Minibinder design against staphylococcal glycosyl-4,4'-diaponeurosporenoate acyltransferase

The target is glycosyl-4,4'-diaponeurosporenoate acyltransferase from Staphylococcus, or possibly one domain of it.

Target sequence: MKKEAFICTLYWFLMHMSISMIGTILSNKFFEKNTRYFKTFNWEHEGRFWEKWFRVKSWKDHLPDGNKLNSKIKSKVRLEKIYSKTYIEEFIIETKKAELIHILSVTPCLIFLNQERKIKNINILYAILVNVPFVIVQRYNRPKLERYYQRKFLK

Starting binder sequence: MSAREERRRRKEMQIEALRELAEVLDIDIDSAERRLRRISEVEDDDEAREMLARLLARVRQKALYF

A model of the two together, with the target as the first chain:
């Protein structure tokens, strides 16, 4: 019981660290391409689907902040270019990175499919609850950012 | 254009861009507007820049979540 909880906690810590490293290793050029999975699908109605059926506005502000690690350190540098075209382009890429990291962070739960029912259910539920809301938020925000980019910087 | 006038113009552009970003992302608009109004009233350029940097960091934390 305590041993199983410790092993699961250590497992998820290691998986989270490994998957976050993947996000830092992948270049911005990888994300600049519109792949099928990062493009807003027609059924999402430019993000309106997520508000209509999931009411993203009502719960997204209550999610845990990304945190102190992404602290203020680089904010002064980012502030100097906040009104630039490249800043918004980079922001859109960051939504793709956040989405990919959280999608990948669900997949480690697959090793629990062969485990005892209690252990399986807890870890699958954990993986979904800590990752899927963030995926939804990124897919909700990205088309809004893309429309803003088009409106402000393209004619 | 004087250096002082250029810093004021830059501050105004940063405030407007941050306001627009918060509106686009639908992040606590009323709080962001209150904070931006306070920042626009600050005379010390370094203090204003620090306050803007903190608000930008908060907007990013609410939007990106990793």
């Amino acid at each position: 019981m305590k041993k199983e909880a410790f092993i699961c906690t250590l497992y998820w810590f290691l998986m989270h660290m490994s998957i976050s490293m993947i996000g830092t290793i992948l270049s911005n050029k990888f994300f600049e391409k519109n792949t099928r999975y990062f493009k807003t699908f027609n059924w999402e109605h430019e993000g309106r689907f997520w508000e209509k059926w999931f009411r993203v506005k009502s719960w997204k502000d209550h999610l845990p902040d990304g945190n102190k690690l992404n602290s203020k350190i680089k904010s002064k540098v980012r502030l100097e270019k906040i009104y630039s075209k490249t800043y918004i382009e980079e922001f859109i890429i960051e939504t793709k990175k956040a989405e990919l990291i959280h999608i990948l962070s669900v997949t480690p739960c697959l090793i629990f499919l062969n485990q005892e029912r209690k252990i399986k259910n807890i870890n699958i539920l954990y993986a979904i609850l800590v990752n899927v809301p963030f995926v939804i938020v990124q897919r909700y925000n990205r088309p809004k950012l893309e429309r803003y980019y088009q409106r402000k910087f393209l004619k | 254009m004087s250096a002082r006038e250029e810093r004021r113009r830059r501050k105004e552009m940063q405030i407007e861009a941050l306001r627009e970003l918060a509106e686009v992302l639908d992040i606590d608009i009323d709080s962001a507007e209150r904070r931006l109004r306070r920042i626009s009233e600050v005379e010390d350029d370094d203090e204003a820049r620090e306050m803007l940097a903190r608000l930008l960091a908060r907007v990013r934390q609410k939007a990106l979540y990793f």

All structures here are computed, and every statement about binding rests on a prediction for the interface, not a measurement.

The first step changes the binder's Leu21 to Phe, Asp28 to Gln and Leu52 to Gln. Leu21, in helix 1, packs against target Phe91, the loop residue Asp28 grazes target Asp61, and Leu52, in helix 3, rests on target Leu79. Predicted affinity decreases sharply, so the starting design remains the parent, the best design so far, on which each step builds. The variant cannot be placed reliably on the target. A bulky ring at 21 or a polar group at 52 could each spoil a hydrophobic contact.

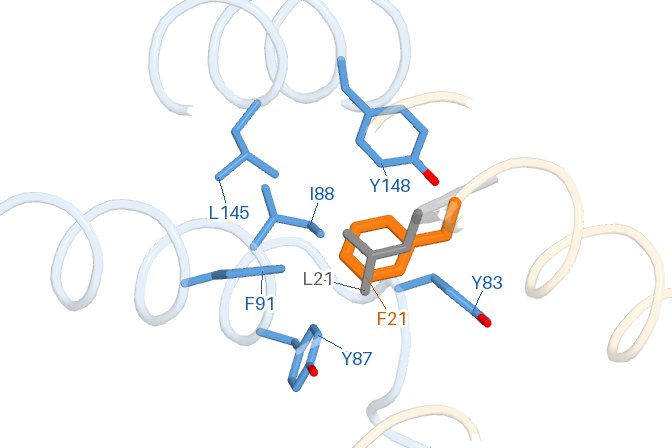
Leu21 to Phe near target Tyr87, Ile88 and Phe91, with the old side chain gray, the new one orange and target residues blue. These views use one predicted model apiece and draw its polar contacts as dashes; the text counts only contacts that most of the models share.

Next, binder helix 3 takes Ala53 to Ile and Arg54 to Asp. Ala53 touches target Ser75 and Lys76, and Arg54 lies against target Lys72. The pair is predicted to stabilize the complex, and this variant becomes the parent. Ile53 extends the packing to target Lys72 and Leu79, while Asp54 forms a salt bridge with that lysine. Added nonpolar surface and the switch from like to opposite charges may both help.

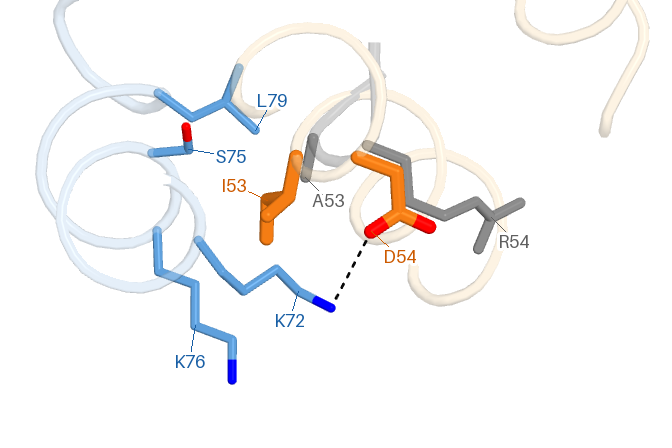
Ala53 to Ile and Arg54 to Asp beside target Lys72, Ser75, Lys76 and Leu79.

Arg10 to Met and Phe66 to Gln alter opposite ends of the binder. Arg10 only brushes target Glu80 and Tyr83, while the terminal Phe66 lies on target Lys97, Ala98 and Ile101. Predicted affinity is essentially unchanged, and the parent stays. Met10 still brushes target Tyr83, and Gln66 leaves the old patch to graze target Gly66, suggesting that the terminal ring contributes little.

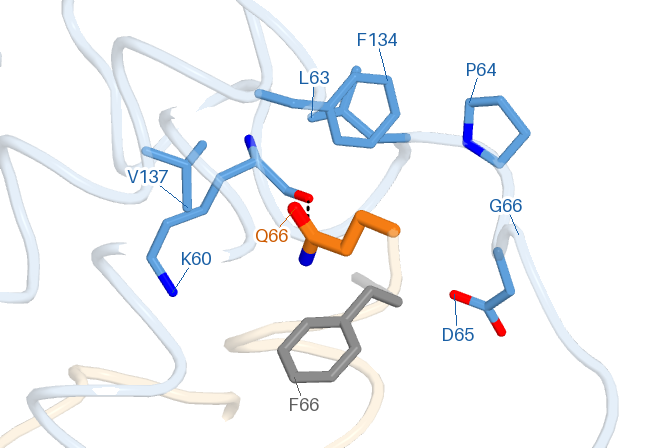
Phe66 to Gln near target Leu63, Gly66 and Phe134, with the old binder laid onto the new pose.

The following step combines Arg38 to Glu, Arg60 to Glu and Gln61 to Gly. Arg38, in binder helix 2, has no lasting target contact. Arg60 touches target Lys74 and Ser75 and pairs with Glu94, but sits near the target's like-charged Arg78. Gln61 packs on target Asp65 and Lys68 and hydrogen-bonds to the backbone of target Gly66. Predicted affinity holds about level, and the parent is kept. Glu60 forms a salt bridge with target Arg78 and hydrogen bonds with target Ser75 and Tyr87, while Gly61 gives up most of the glutamine's contacts. A gain and a loss may be cancelling.

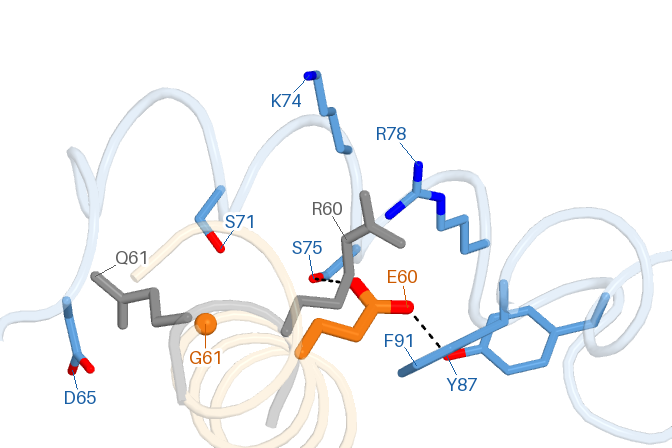
Arg60 to Glu and Gln61 to Gly among target Asp65, Ser75, Arg78 and Tyr87.

Binder Arg60 to Asn comes with Leu64 to Ser. Arg60 lies between target Arg78 and Glu94, and Leu64, at the end of helix 3, packs against target Phe91, Glu94 and Thr95. These substitutions are predicted to destabilize the complex greatly and are dropped. Asn60 hydrogen-bonds to target Ser75 and Tyr87 but has no charge for a salt bridge. Ser64 makes just a hydrogen bond to target Glu94, probably a poor exchange for the leucine's packing.

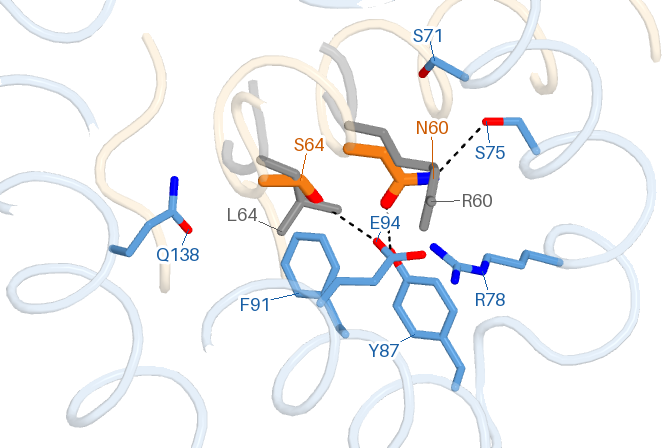
Arg60 to Asn and Leu64 to Ser near target Ser75, Tyr87, Phe91 and Glu94.

Ile27 to Leu is then paired with Phe66 to Gln. Ile27, in the binder loop after helix 1, skims target Lys60, and Phe66 rests on target Lys97, Ala98 and Ile101. There is no appreciable change in predicted affinity, so the parent stands. Leu27 skims target Lys60 and Asp61, and Gln66 now settles on target Leu63 and Phe134. Both positions seem to tolerate these replacements.

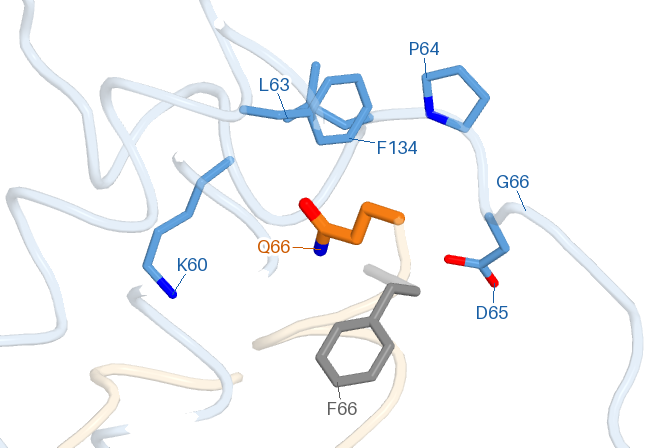
Phe66 to Gln near target Leu63 and Phe134, with the old binder laid onto the new pose.

Another step makes Leu25 to Asp, Asp54 to Trp and Leu64 to Asn in the binder. Leu25, at the end of helix 1, packs on target Phe91, Asn141 and Leu145, and its backbone bonds to target Lys60. Asp54 pairs with target Lys72, and Leu64 also touches target Phe91. Predicted affinity decreases steeply, and the variant is discarded. No dependable binding mode emerges, plausibly because two leucines around the same aromatic ring turn polar just as a salt bridge is removed.

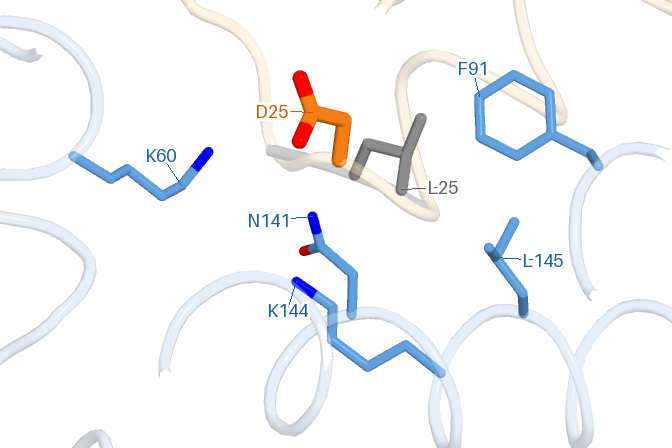
Leu25 to Asp near target Phe91, Asn141 and Leu145, with the variant laid onto the parent's pose.

The binder next receives Gln14 to Asp, Leu52 to Val and Tyr65 to Leu. Gln14, in helix 1, bonds to the backbone of target Leu79 and packs on Leu79, Ile82 and Tyr83. Leu52 also touches target Leu79. Tyr65, in the tail, packs on target Leu63, Pro64, Phe134 and Val137 and hydrogen-bonds to target Lys60 and His102. The set is predicted to destabilize the complex severely and is not kept. Asp14 and Val52 merely graze target Tyr83, and helix 1 loses further packing on target Ile82 and Tyr83. Leu65 keeps most of its packing but neither hydrogen bond. The shorter side chains at 14 and 52 probably fail to reach target Leu79.

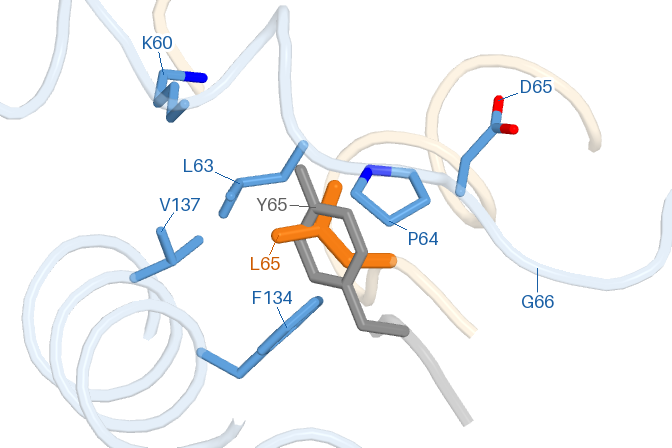
Tyr65 to Leu among target Lys60, Leu63, Phe134 and Val137.

Ile27 to Leu, Arg60 to Glu and Phe66 to Gln are now made together. In the parent, Ile27 skims target Lys60, Arg60 pairs with target Glu94 close to Arg78, and Phe66 covers target Lys97, Ala98 and Ile101. Predicted affinity increases, and all three substitutions pass into the new parent. Leu27 remains peripheral, Gln66 touches target Phe134, and Glu60 again engages target Arg78, Ser75 and Tyr87. Since the other two substitutions were neutral as a pair, Glu60 makes the difference in this background, probably by turning repulsion from target Arg78 into attraction.

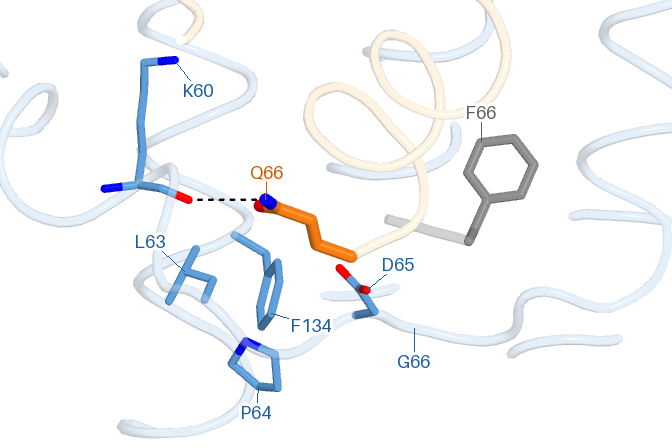
Phe66 to Gln near target Leu63 and Phe134, with the old binder laid onto the new pose.

Binder Ala17 to Ile is tried with Asp26 to Gly. Ala17, in helix 1, sits against target Ile82 and Tyr83. Asp26, in the adjoining loop, has a salt bridge to target Lys144, a hydrogen bond to target Tyr140 and a backbone bond to target Lys60. The result is a decrease in predicted affinity, leaving the parent in place. Ile17 gains no new partners, Gly26 loses all these polar links, and the binder's Leu21 and Leu25 come off target Phe91. The aspartate may help hold this end of the helix down, though crowding by Ile17 could also contribute.

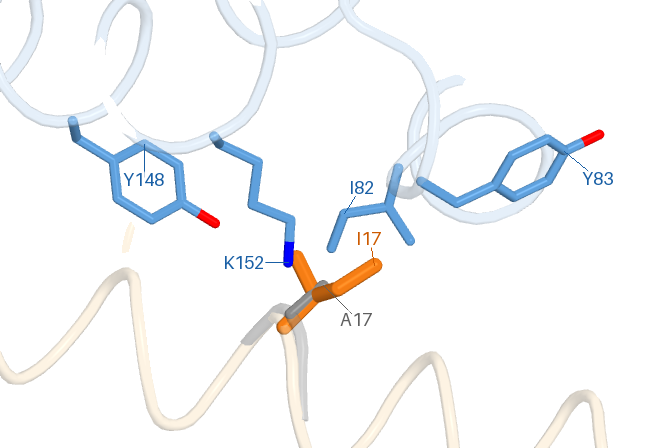
Ala17 to Ile beside target Ile82 and Tyr83.

Next come Asp28 to Tyr, Met51 to Arg and Tyr65 to Gly. The binder's Asp28 grazes target Asp61, Met51 makes no persistent target contact, and Tyr65 in this parent hydrogen-bonds to target Arg78. Predicted affinity decreases drastically, and the parent is retained. The model finds no convincing placement. Losing the tyrosine is the most direct change at the interface, but the other two substitutions could disturb the binder's own fold.

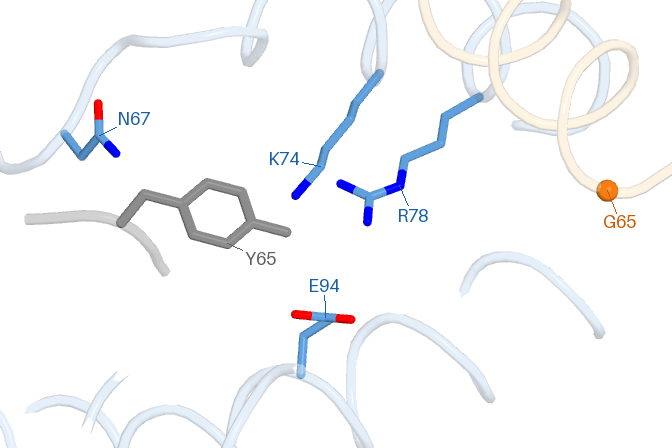
Tyr65 to Gly near target Lys74, Arg78 and Glu94, with the variant laid onto the parent's pose.

Leu21 to Asn, Leu25 to Trp and Asp54 to Glu follow. The binder's Leu21 packs on target Tyr87 and Phe91, Leu25 on target Phe91, Asn141 and Leu145, and Asp54 pairs with target Lys72. The combination is predicted to destabilize the complex strongly and is set aside. Trp25 keeps the leucine's partners, but Asn21 makes only glancing contacts and Glu54 loses the salt bridge. A polar amide is probably ill suited to this aromatic patch.

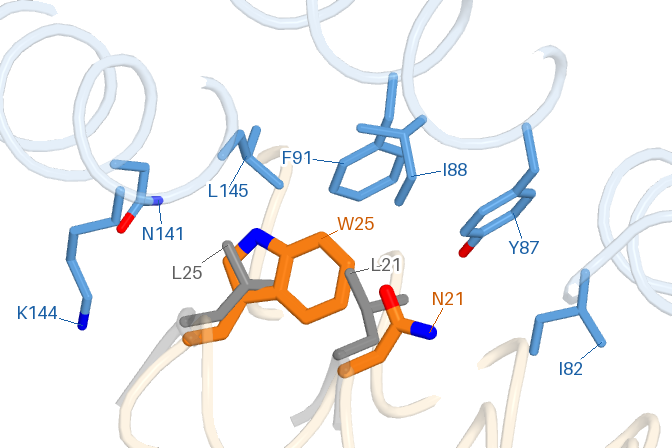
Leu21 to Asn and Leu25 to Trp near target Tyr87, Phe91, Asn141 and Leu145.

In binder helix 3, the next step makes Ala57 to Met and Ala63 to Ile. Ala57 touches target Lys72, while Ala63 packs on target Phe91 and bonds through its backbone to target Gln138. Predicted affinity decreases, and both alanines stay. Met57 adds contact with target Ser71 and Ile63 keeps the same partners, so the contacts do not explain the loss.

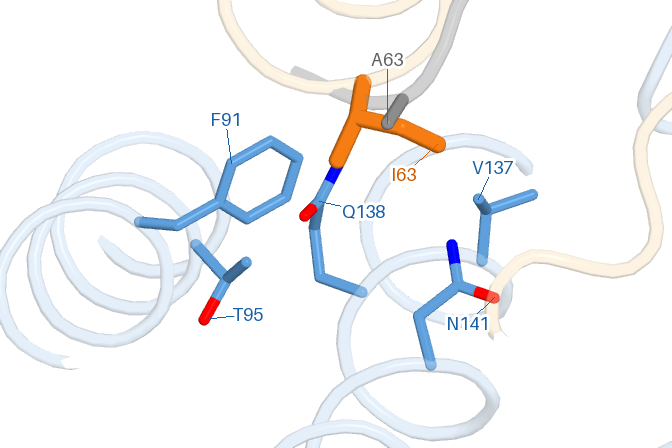
Ala63 to Ile near target Phe91, Gln138 and Asn141.

Leu21 to Thr and Ala63 to Val alter two binder residues that share target Phe91, with Leu21 also touching target Tyr87. A large decrease in predicted affinity leaves the parent unchanged. Thr21 hardly reaches either ring, and the binder's Val24 and Asp26 lose backbone bonds to target Lys144 and Lys60. Val63 retains the alanine's contacts. Lost packing at 21 is the likelier cause, although β-branched residues such as valine also suit helices less well than alanine.

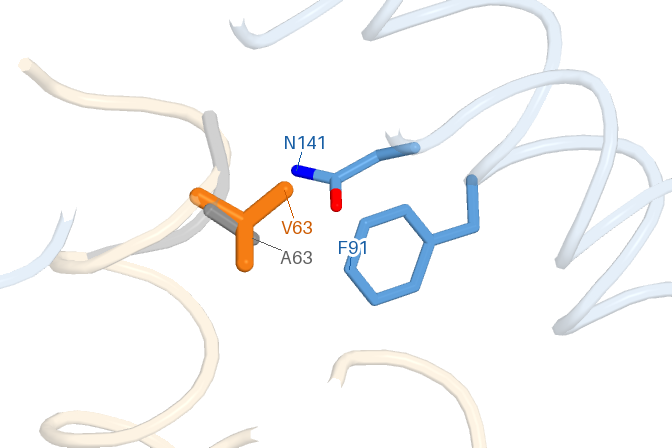
Ala63 to Val beside target Phe91 and Asn141.

Asp54 to Glu, Glu60 to Asp and Leu64 to Phe all lie in binder helix 3. Asp54 pairs with target Lys72, Glu60 binds target Arg78, Ser75 and Tyr87, and Leu64 packs on target Phe91, Glu94 and Thr95. Together they are predicted to destabilize the complex heavily, and none is kept. Glu54 only grazes the lysine, Asp60 keeps its salt bridge but neither hydrogen bond, and Phe64 loses target Thr95. With the charges conserved, side-chain length and shape appear to matter.

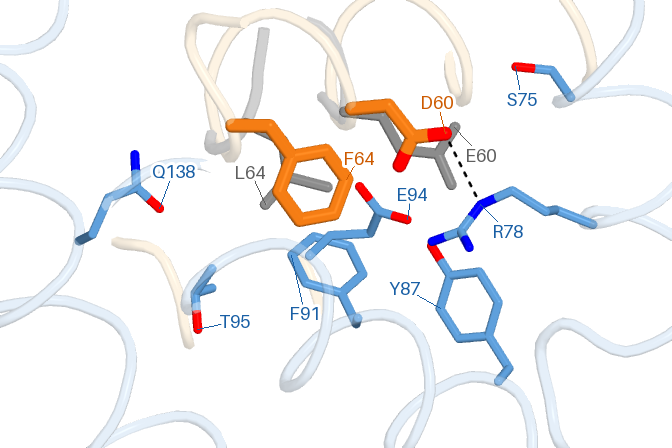
Glu60 to Asp and Leu64 to Phe near target Arg78, Tyr87, Phe91 and Thr95.

Binder Ala17 to Ser is combined with Glu60 to Asp. Ala17 faces target Ile82 and Tyr83, and Glu60 links target Ser75, Arg78 and Tyr87. Predicted affinity decreases, so the parent remains. Ser17 keeps both neighbors, though it brings a hydroxyl to a largely nonpolar spot. Asp60 holds only the bond to target Ser75, again appearing too short to reach all three partners.

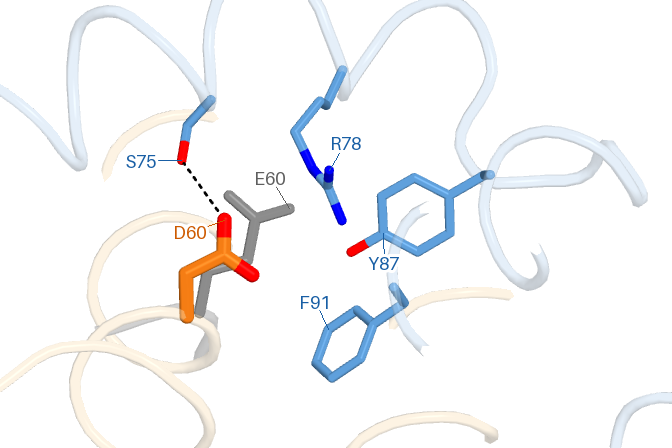
Glu60 to Asp near target Ser75, Arg78 and Tyr87.

Leu25 to Tyr and Leu27 to Pro change the region where binder helix 1 turns into a loop. Leu25 packs on target Phe91, Asn141 and Leu145, and Leu27 skims target Lys60 and Asp61. The pair is predicted to destabilize the complex substantially and is rejected. Tyr25 retains only its backbone bond to target Lys60. Pro27 packs closer to target Lys60 and Asp61, but binder Asp26 loses its backbone bond to that lysine. Lost packing and a proline-constrained loop are both plausible causes.

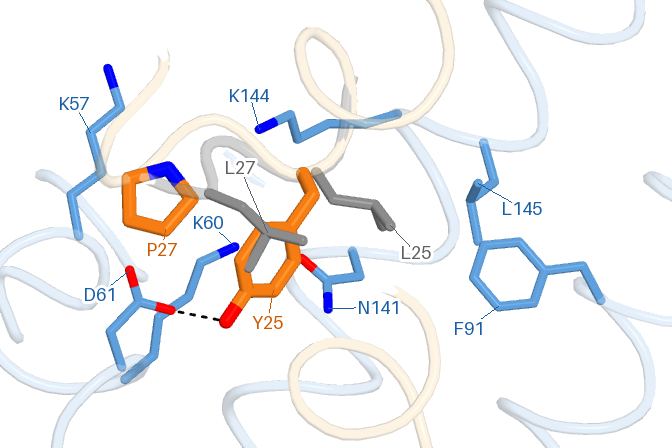
Leu25 to Tyr and Leu27 to Pro near target Lys60, Asp61, Phe91 and Leu145.

The best design overall carries Ile27 to Leu, Ala53 to Ile, Arg54 to Asp, Arg60 to Glu and Phe66 to Gln. Its interface is modelled with confidence, and its predicted affinity exceeds that of the starting design.

Final binder sequence: MSAREERRRRKEMQIEALRELAEVLDLDIDSAERRLRRISEVEDDDEAREMLIDLLARVEQKALYQ

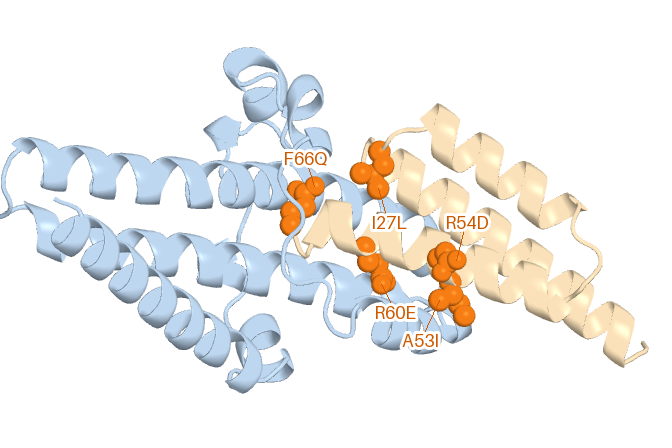
The final complex, with the target pale blue, the binder pale orange and side chains that differ from the start as orange spheres.

The predictions favor a hydrophobic core around target Phe91, with leucines at binder positions 21, 25 and 64 and alanine at 63. Binder Gln14, Ala17, Leu52 and Leu56 cover the patch formed by target Leu79, Ile82 and Tyr83, with Ile53 against target Lys72 and Lys76. The target's positive charges are best met by acids of suitable length: Asp26 for Lys144, Asp54 for Lys72 and Glu60 for Arg78. Binder Tyr65 appears worth keeping, while positions 10 and 66 look more permissive.

The predictions argue against polar or aromatic replacements for the core leucines, shorter side chains at 14, 52 and 60, β-branched residues at 63, glycine or proline in the loop after helix 1, and arginines facing the target's basic residues. Because substitutions were made in groups, most of these single-position preferences remain inferences.